# Binder design against PRTRC system protein C

The target is PRTRC system protein C from Gammaproteobacteria, possibly a single domain of it.

Target sequence: MQTINLLRRTFKIGSAIVDDPVPGLPLETAQQILSATYPQVRWTTLYETDGLLVGNTLQYEFLIPPVKTNG

Starting minibinder sequence: SLSPEERAEAEALKEEIFEAAVRELAKYGVDDEEEIRRWLEERVAPSVAHDIKKAFRIKSPAARRRARERSLNLHVLLLANYILMARQ

The two are predicted to dock like this:
């Protein structure tokens, strides 16, 4: 059985660029895993086509939410 | 969520994705159309709906067509990849 992966993914989280932790699995699964190290990723809803295609890689950016002030 | 027009366009795009995915996956020996349809509806449909809503906000007809084409091409690869990776 061949391992086939038609698209590579990377994730931009602030200044960090992180490789795909689970190639070939849904973006939601990758986000869950990344949230263990980068809790801020759970504030962004990303859809599979939100990535920027650079070469053969989709780069997804998790937006850093604004720092909330209550005043 | 989707307006009737948006829903109609989302269904049309999903069908185009399905047909292209069937052709793409045939290259890898995948011929189970029920499986392809199931993955389309479960994993791809929300992303298609999102893309359609974004496309409807685009004023330029040419830019809207380009966004749709990008969505089609990318979703075909994503759908095929989901299935191929799950089967391994």
């Amino acid at each position: 059985m061949q391992t086939i992966n038609l698209l590579r993914r990377t994730f931009k989280i602030g200044s960090a660029i992180v490789d795909d932790p689970v190639p070939g699995l849904p973006l939601e699964t990758a986000q869950q895993i990344l949230s263990a190290t980068y809790p801020q990723v759970r504030w962004t809803t990303l859809y599979e086509t939100d990535g920027l295609l650079v070469g053969n890689t989709l780069q997804y950016e998790f937006l850093i939410p604004p720092v909330k002030t209550n005043g | 969520s989707l307006s009737p027009e948006e829903r109609a366009e989302a269904e049309a795009l999903k069908e185009e994705i399905f047909e292209a995915a069937v052709r793409e996956l045939a290259k890898y020996g995948v011929d189970d159309e029920e499986e392809i349809r199931r993955w389309l509806e479960e994993r791809v449909a929300p992303s298609v709906a999102h893309d359609i809503k974004k496309a409807f906000r685009i004023k330029s007809p040419a830019a809207r067509r380009r966004a749709r084409e990008r969505s089609l091409n990318l979703h075909v690869l994503l759908l095929a990849n989901y299935i191929l990776m799950a089967r391994q």

All structures here are computer models, and every effect on binding is predicted from their interfaces rather than measured.

## 1. P46A

If the binder takes on P46A, its engagement with the target will likely be preserved. Position 46, in the binder's helix 2, only grazes target Y47 as either proline or alanine. Alanine generally suits a helix better, but it adds nothing to the interface here, and the starting design remains the running best.

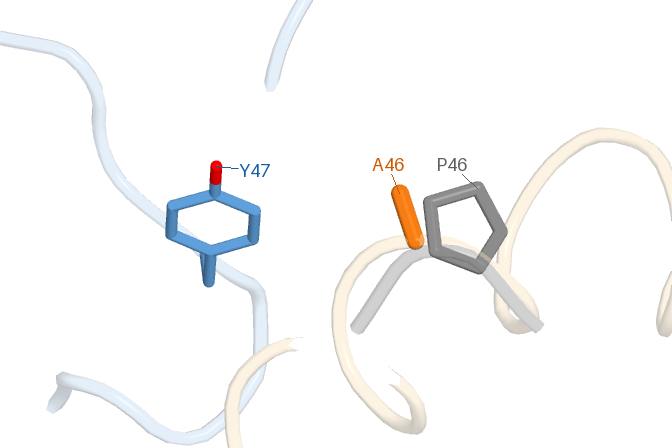
P46A beside target Y47, with the old side chain in gray, the new one in orange and the target in blue. Dashes in these pictures mark polar contacts in a single prediction; the discussion ignores those that don't recur across predictions.

## 2. L74F/Y82F

L74F/Y82F makes predicted binding weaker. In helix 3, binder L74 rests on target T49, while binder Y82 lies against target E48 and hydrogen-bonds to it. The candidate cannot be placed reliably on the target. Extra bulk at 74 or the missing hydroxyl at 82 could be responsible.

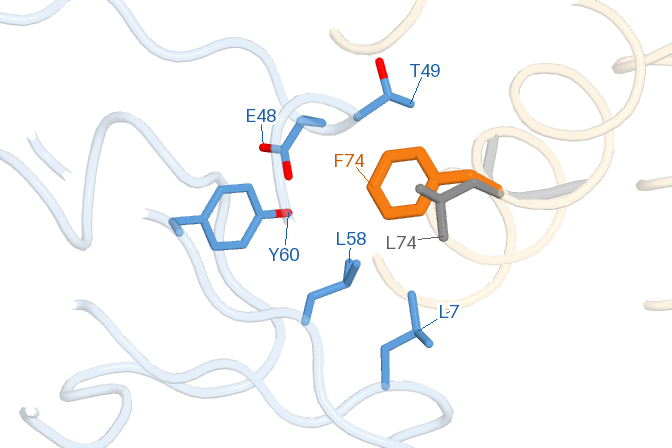
L74F, overlaid on the earlier design's pose, near target E48, T49 and L58.

## 3. Y82N

The binder bearing Y82N is predicted to underperform the running best, and its position on the target becomes uncertain. Asparagine can form hydrogen bonds, but it is much shorter than tyrosine and has no ring. It probably cannot reproduce the combined packing and bonding to target E48.

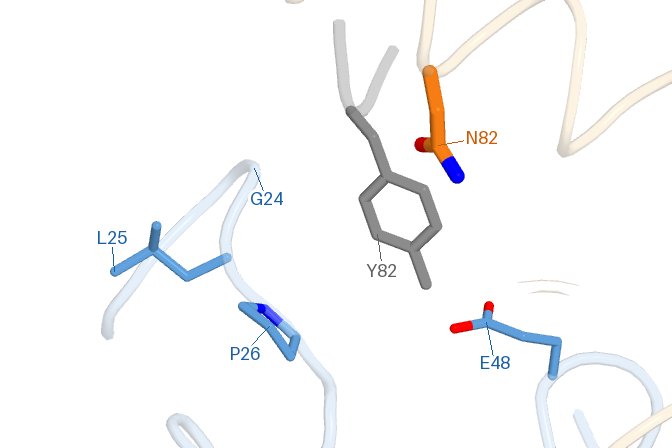
Y82N with target G24, L25, P26 and E48.

## 4. A10V/P46A

With A10V/P46A, engagement will likely be unchanged. Binder position 10, in helix 1, makes no lasting contact with the target as either residue, and A46 again only brushes target Y47. Neither substitution is kept.

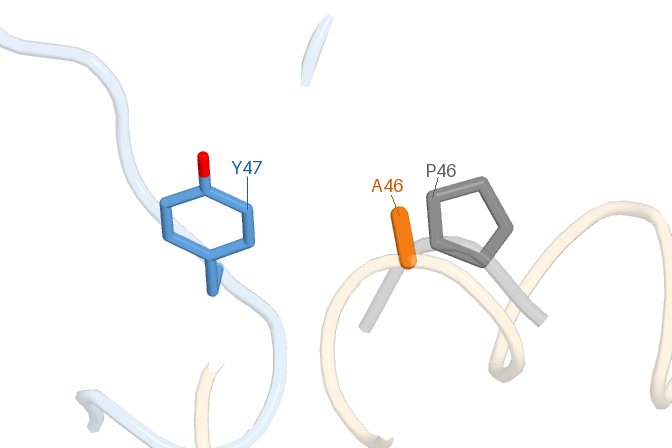
P46A next to target Y47.

## 5. K54H

K54H weakens predicted binding. Binder K54, in helix 2, forms a salt bridge with target D50, whereas the histidine candidate has no dependable binding mode. Histidine is shorter and mostly uncharged at neutral pH, so it is probably a poorer partner for the aspartate.

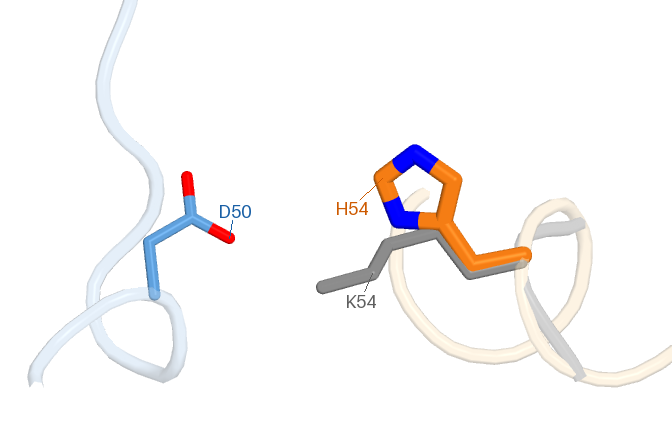
K54H, overlaid on the earlier design's pose, beside target D50.

## 6. L78S/N81D/Q88R

The candidate carrying L78S/N81D/Q88R is expected to fall short of the running best. In helix 3, binder L78 touches target L7 and E48, and binder N81 hydrogen-bonds to target N5 and the L6 backbone. The binder's terminal Q88 rests on target Q2.

No clear placement emerges after the change. Serine gives up hydrophobic surface and aspartate loses the amide's hydrogen-bond donor, but the effects of the three substitutions cannot be separated.

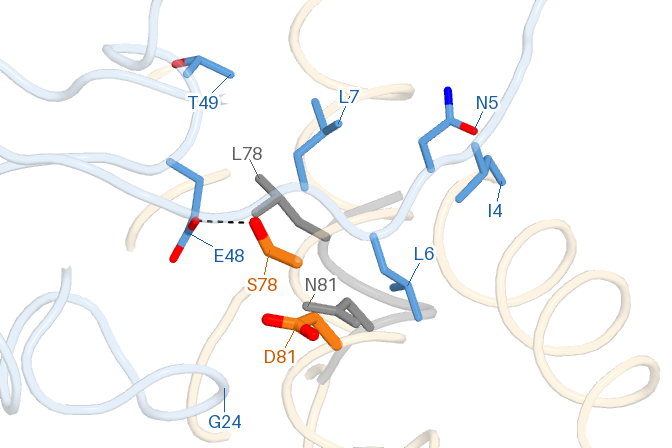
N81D and L78S among target N5, L6, L7 and E48.

## 7. R43S/P46A

If the binder takes on R43S/P46A, its engagement will likely be enhanced. In helix 2, binder R43 lies on target P26 and forms a salt bridge with target E28, while serine only skims target P26 and E48. Binder A46 still grazes target Y47. Elsewhere, binder S47 gains hydrogen bonds to the side chain and backbone of target T49, and binder L78 reaches target L58.

Since P46A alone is neutral, the benefit seems to need R43S, alone or in combination, perhaps because the helices settle differently. This candidate becomes the running best.

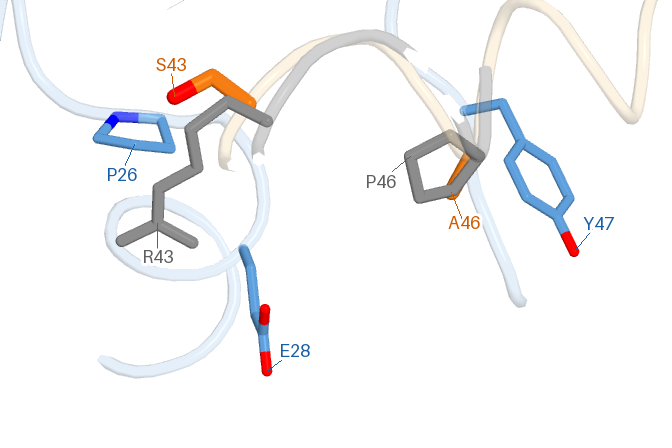
R43S and P46A with target P26, E28 and Y47.

## 8. A46Y

A46Y makes predicted binding weaker. The binder's new tyrosine packs against target Y47 and E48 and hydrogen-bonds to E48, but neighboring binder S47 loses its bonds to target T49. The large ring may shift helix 2 at a cost that its own contacts do not repay.

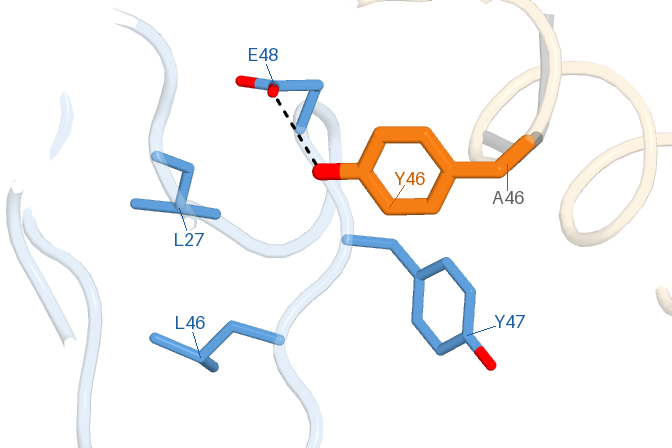
A46Y near target L27, L46, Y47 and E48.

## 9. E33R/W39I/S43R

The binder bearing E33R/W39I/S43R is predicted to fall far below the running best. All three sites are in helix 2. Binder position 33 stays clear of the target, while W39I removes a ring that lies on target P26. Binder R43 touches P26 and hydrogen-bonds to the backbone of target G24, but it also approaches the like charge of target R9.

The links from binder S47 to target T49 and from binder L78 to target L58 disappear. Lost ring packing and charge repulsion are both plausible causes.

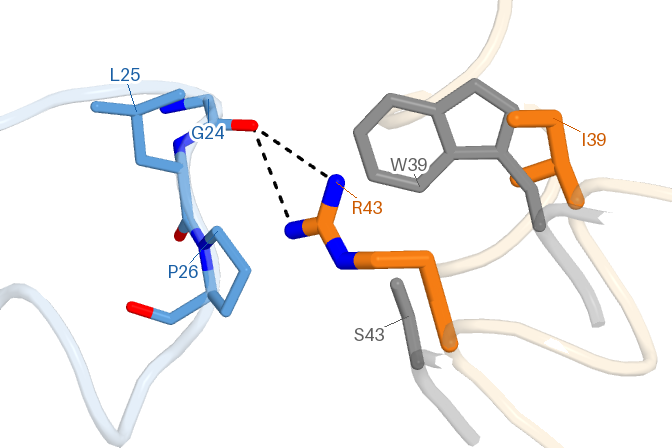
S43R and W39I beside target G24, L25 and P26.

## 10. W39T/Y82Q/M85L

With W39T/Y82Q/M85L, engagement will likely be severely impaired. In the running best, binder W39 covers target P26, binder Y82 spans target G24 to P26 and E48, and binder M85 touches target N5, P23 and G24. The candidate finds no reliable position. Changing all three probably strips too much cover from the target's P23 to P26 loop.

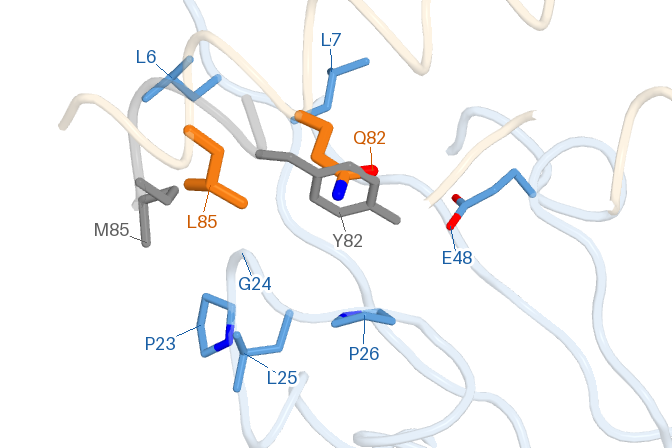
Y82Q and M85L with target P23, G24, L25, P26 and E48.

## 11. L78V/L84W

L78V/L84W lowers predicted binding strength. In helix 3, binder V78 keeps leucine's contact with target E48 but loses target L7 and L58. Binder W84 keeps target I4 but loses L6.

Binder Y82 gains a hydrogen bond to the target L27 backbone, while binder N81 loses its bond to the target L6 backbone, and binder M85 and Q88 leave target N5 and T3. Valine may be too short, or tryptophan too bulky.

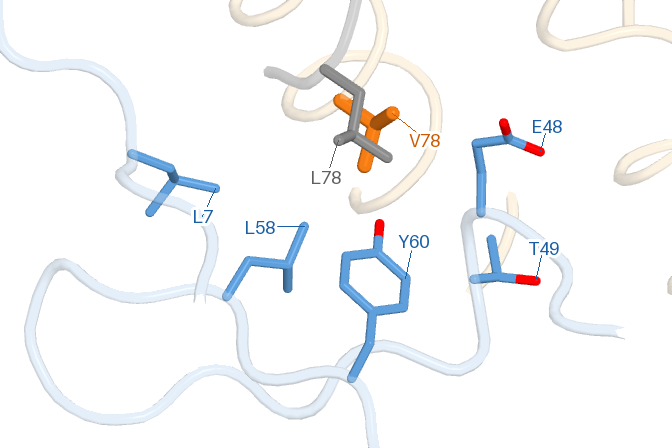
L78V among target L7, E48, T49, L58 and Y60.

## 12. L78I

The binder bearing L78I is predicted to outperform the running best by a wide margin and replaces it. Isoleucine lets go of target L7 but, unlike valine, retains both E48 and L58. Binder Y82 gains a hydrogen bond to the target L27 backbone, while binder N81 and M85 lose contacts with target L6 and N5, respectively.

Isoleucine branches closer to the backbone than leucine and may fit this site more snugly. The contacts alone do not explain so large a gain.

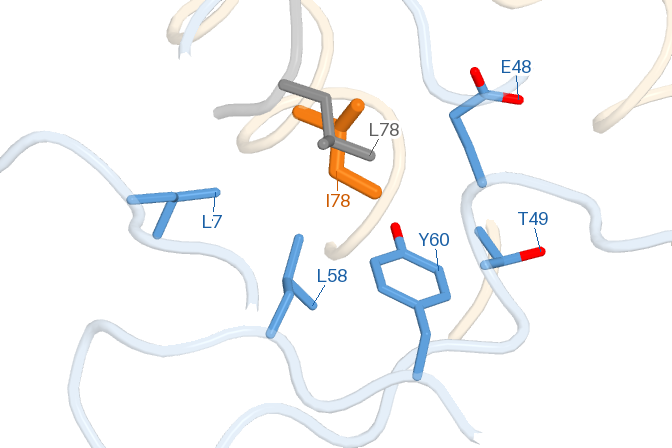
L78I among target L7, E48, T49, L58 and Y60.

## 13. S43R/V44L/R70E

If the binder takes on S43R/V44L/R70E, its engagement will likely be enhanced. Binder R43 lies on target P26 and hydrogen-bonds to the target G24 backbone, this time with W39 present and no evident repulsion from target R9. Binder L44 reaches target E48, which the shorter valine does not. In helix 3, R70E gives up a hydrogen bond to the target T49 backbone.

Binder A46 now rests on target Y47, binder I78 touches target T49, and binder Y82 hydrogen-bonds to target R9. Binder S47 loses its contact with target Y47 and its bonds to the backbone of target E48 and T49. No single substitution can be credited, and all three carry forward into the new running best.

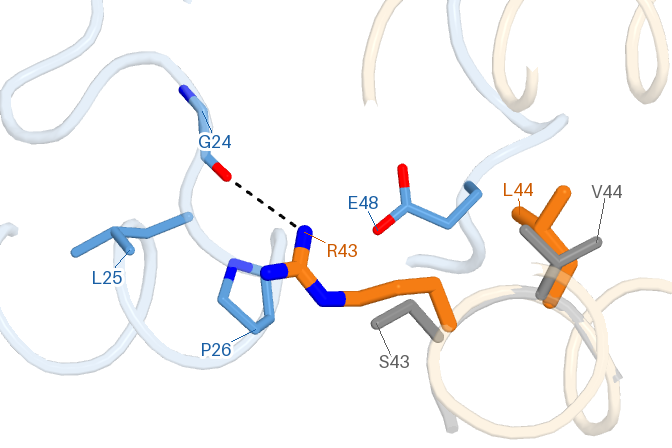
S43R and V44L with target G24, L25, P26 and E48.

## 14. R43M/N81L

R43M/N81L makes predicted binding much weaker. Binder M43 still touches target P26, and binder L81 touches target I4 and L7. Neither side chain can make the hydrogen bond it replaces, from R43 to the target G24 backbone or from N81 to the target L7 backbone.

Binder A46, S47 and Y82 also lose packing, and new hydrogen bonds from binder Y28 to target I4 and from binder S47 to target T49 do not compensate. The result suggests that at least one of the substituted positions needs a polar group.

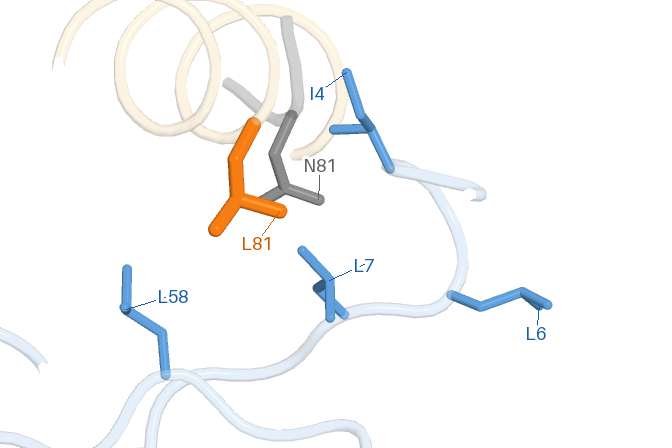
N81L near target I4, L6, L7 and L58.

## 15. K54A/L74M/I78F

The candidate carrying K54A/L74M/I78F is expected to do far worse than the running best, and its placement is unresolved. Before the change, binder K54 only skims target D50, binder L74 rests on target T49, and binder I78 fits against target E48, T49 and L58. Crowding by phenylalanine is a plausible cause, though it is not tested alone.

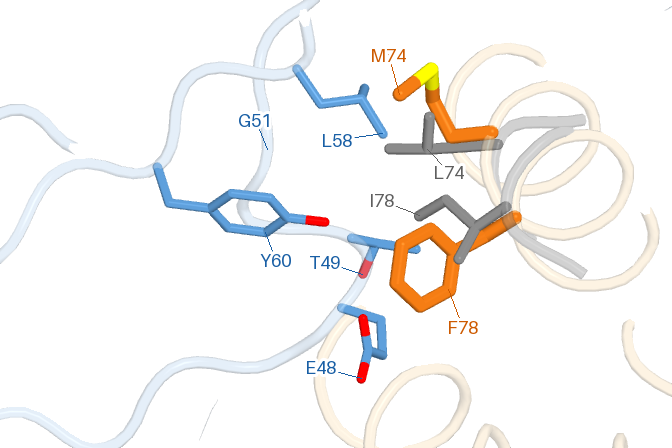
I78F and L74M with target E48, T49, G51, L58 and Y60.

## 16. L44I/S47G/H50K

With L44I/S47G/H50K, engagement will likely be greatly impaired. Binder L44 and S47 sit against target E48, and binder H50 lies on target Y47, but the candidate has no well-defined bound position. Altered branching at 44, a helix-loosening glycine at 47 and the loss of the ring at 50 could each unsettle helix 2.

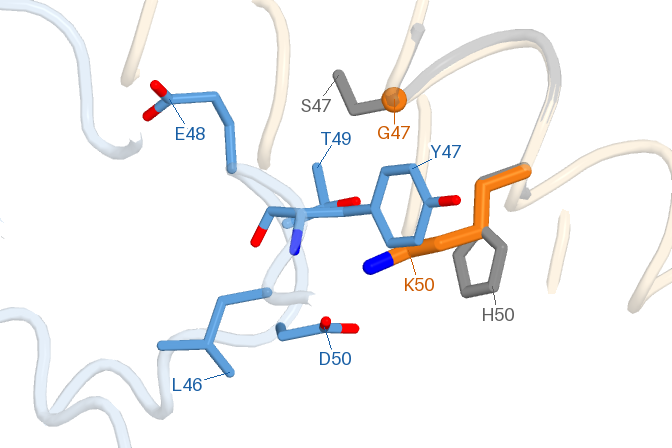
H50K and S47G, overlaid on the earlier design's pose, near target Y47, E48, T49 and D50.

## 17. A46F/S47F/Y82E

A46F/S47F/Y82E sharply weakens predicted binding and leaves the placement in doubt. Large rings replace binder A46 and S47, small residues that lie against target Y47 and E48, respectively. Glutamate replaces binder Y82, which hydrogen-bonds to target R9 and E48. Crowding, lost tyrosine packing and repulsion from E48 may all contribute.

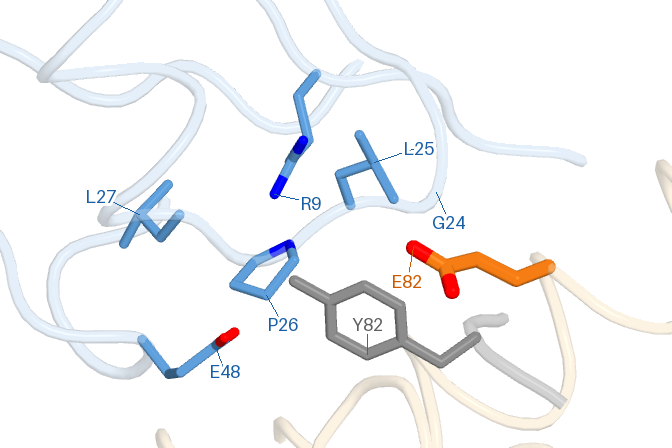
Y82E with target R9, G24, P26 and E48.

## 18. S47I

The binder bearing S47I is predicted to underperform the running best by a large margin, with no reliable position on the target. Binder S47 sits against target E48, where isoleucine adds branched bulk and removes a hydroxyl. The site probably has little room for a larger, nonpolar side chain.

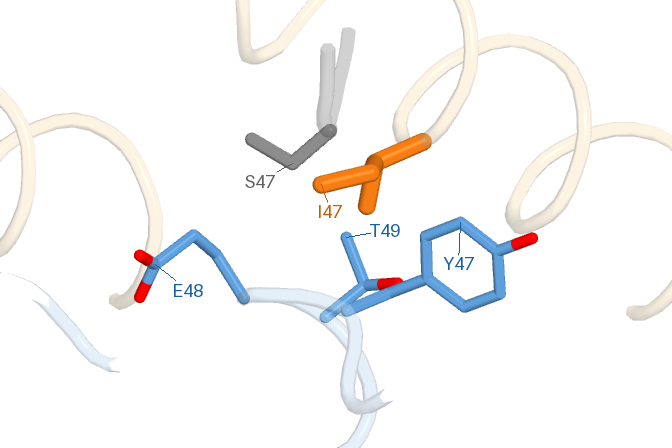
S47I beside target Y47, E48 and T49.

## What the target wants from a binder

The best design overall is candidate 13, which differs from the start by V44L/P46A/R70E/L78I. It has a confidently modelled interface and is predicted to bind far better than the starting design.

Final sequence: SLSPEERAEAEALKEEIFEAAVRELAKYGVDDEEEIRRWLEERLAASVAHDIKKAFRIKSPAARRRAREESLNLHVLILANYILMARQ

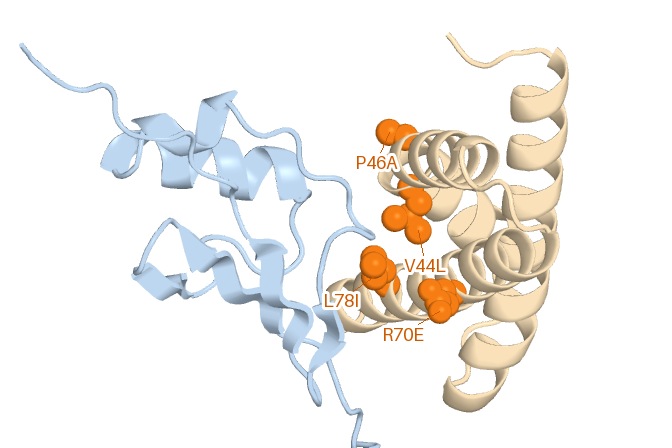
The final complex, with the target in pale blue, the binder in pale orange and the side chains that differ from the start as orange spheres.

The predictions favor a close fit of binder helices 2 and 3 around the target's Y47 to T49 loop. The clearest preference is for isoleucine at binder position 78, against target E48, T49 and L58. Around it, the best model uses leucines at binder positions 44 and 74, small residues at 46 and 47, and H50 against target Y47. Binder D51 hydrogen-bonds to target T49, which binder H75 also touches.

The predictions also favor tyrosine at binder position 82, packing on target G24 and E48 while bonding to R9 and E48. Binder R43 and N81 offer polar groups to the target backbone at G24 and L7, although the value of arginine at 43 appears to depend on its surroundings. Binder Y28, L84 and M85 supply largely hydrophobic cover for target I4, L6, P23 and G24.

The modelled outcomes argue against bulky residues at binder positions 46 and 47, asparagine at 82, histidine at 54, and removing the polar groups at 43 and 81 together. Candidates that replace W39, or put serine, valine or phenylalanine at 78, also fare worse in the predictions, though always alongside other substitutions.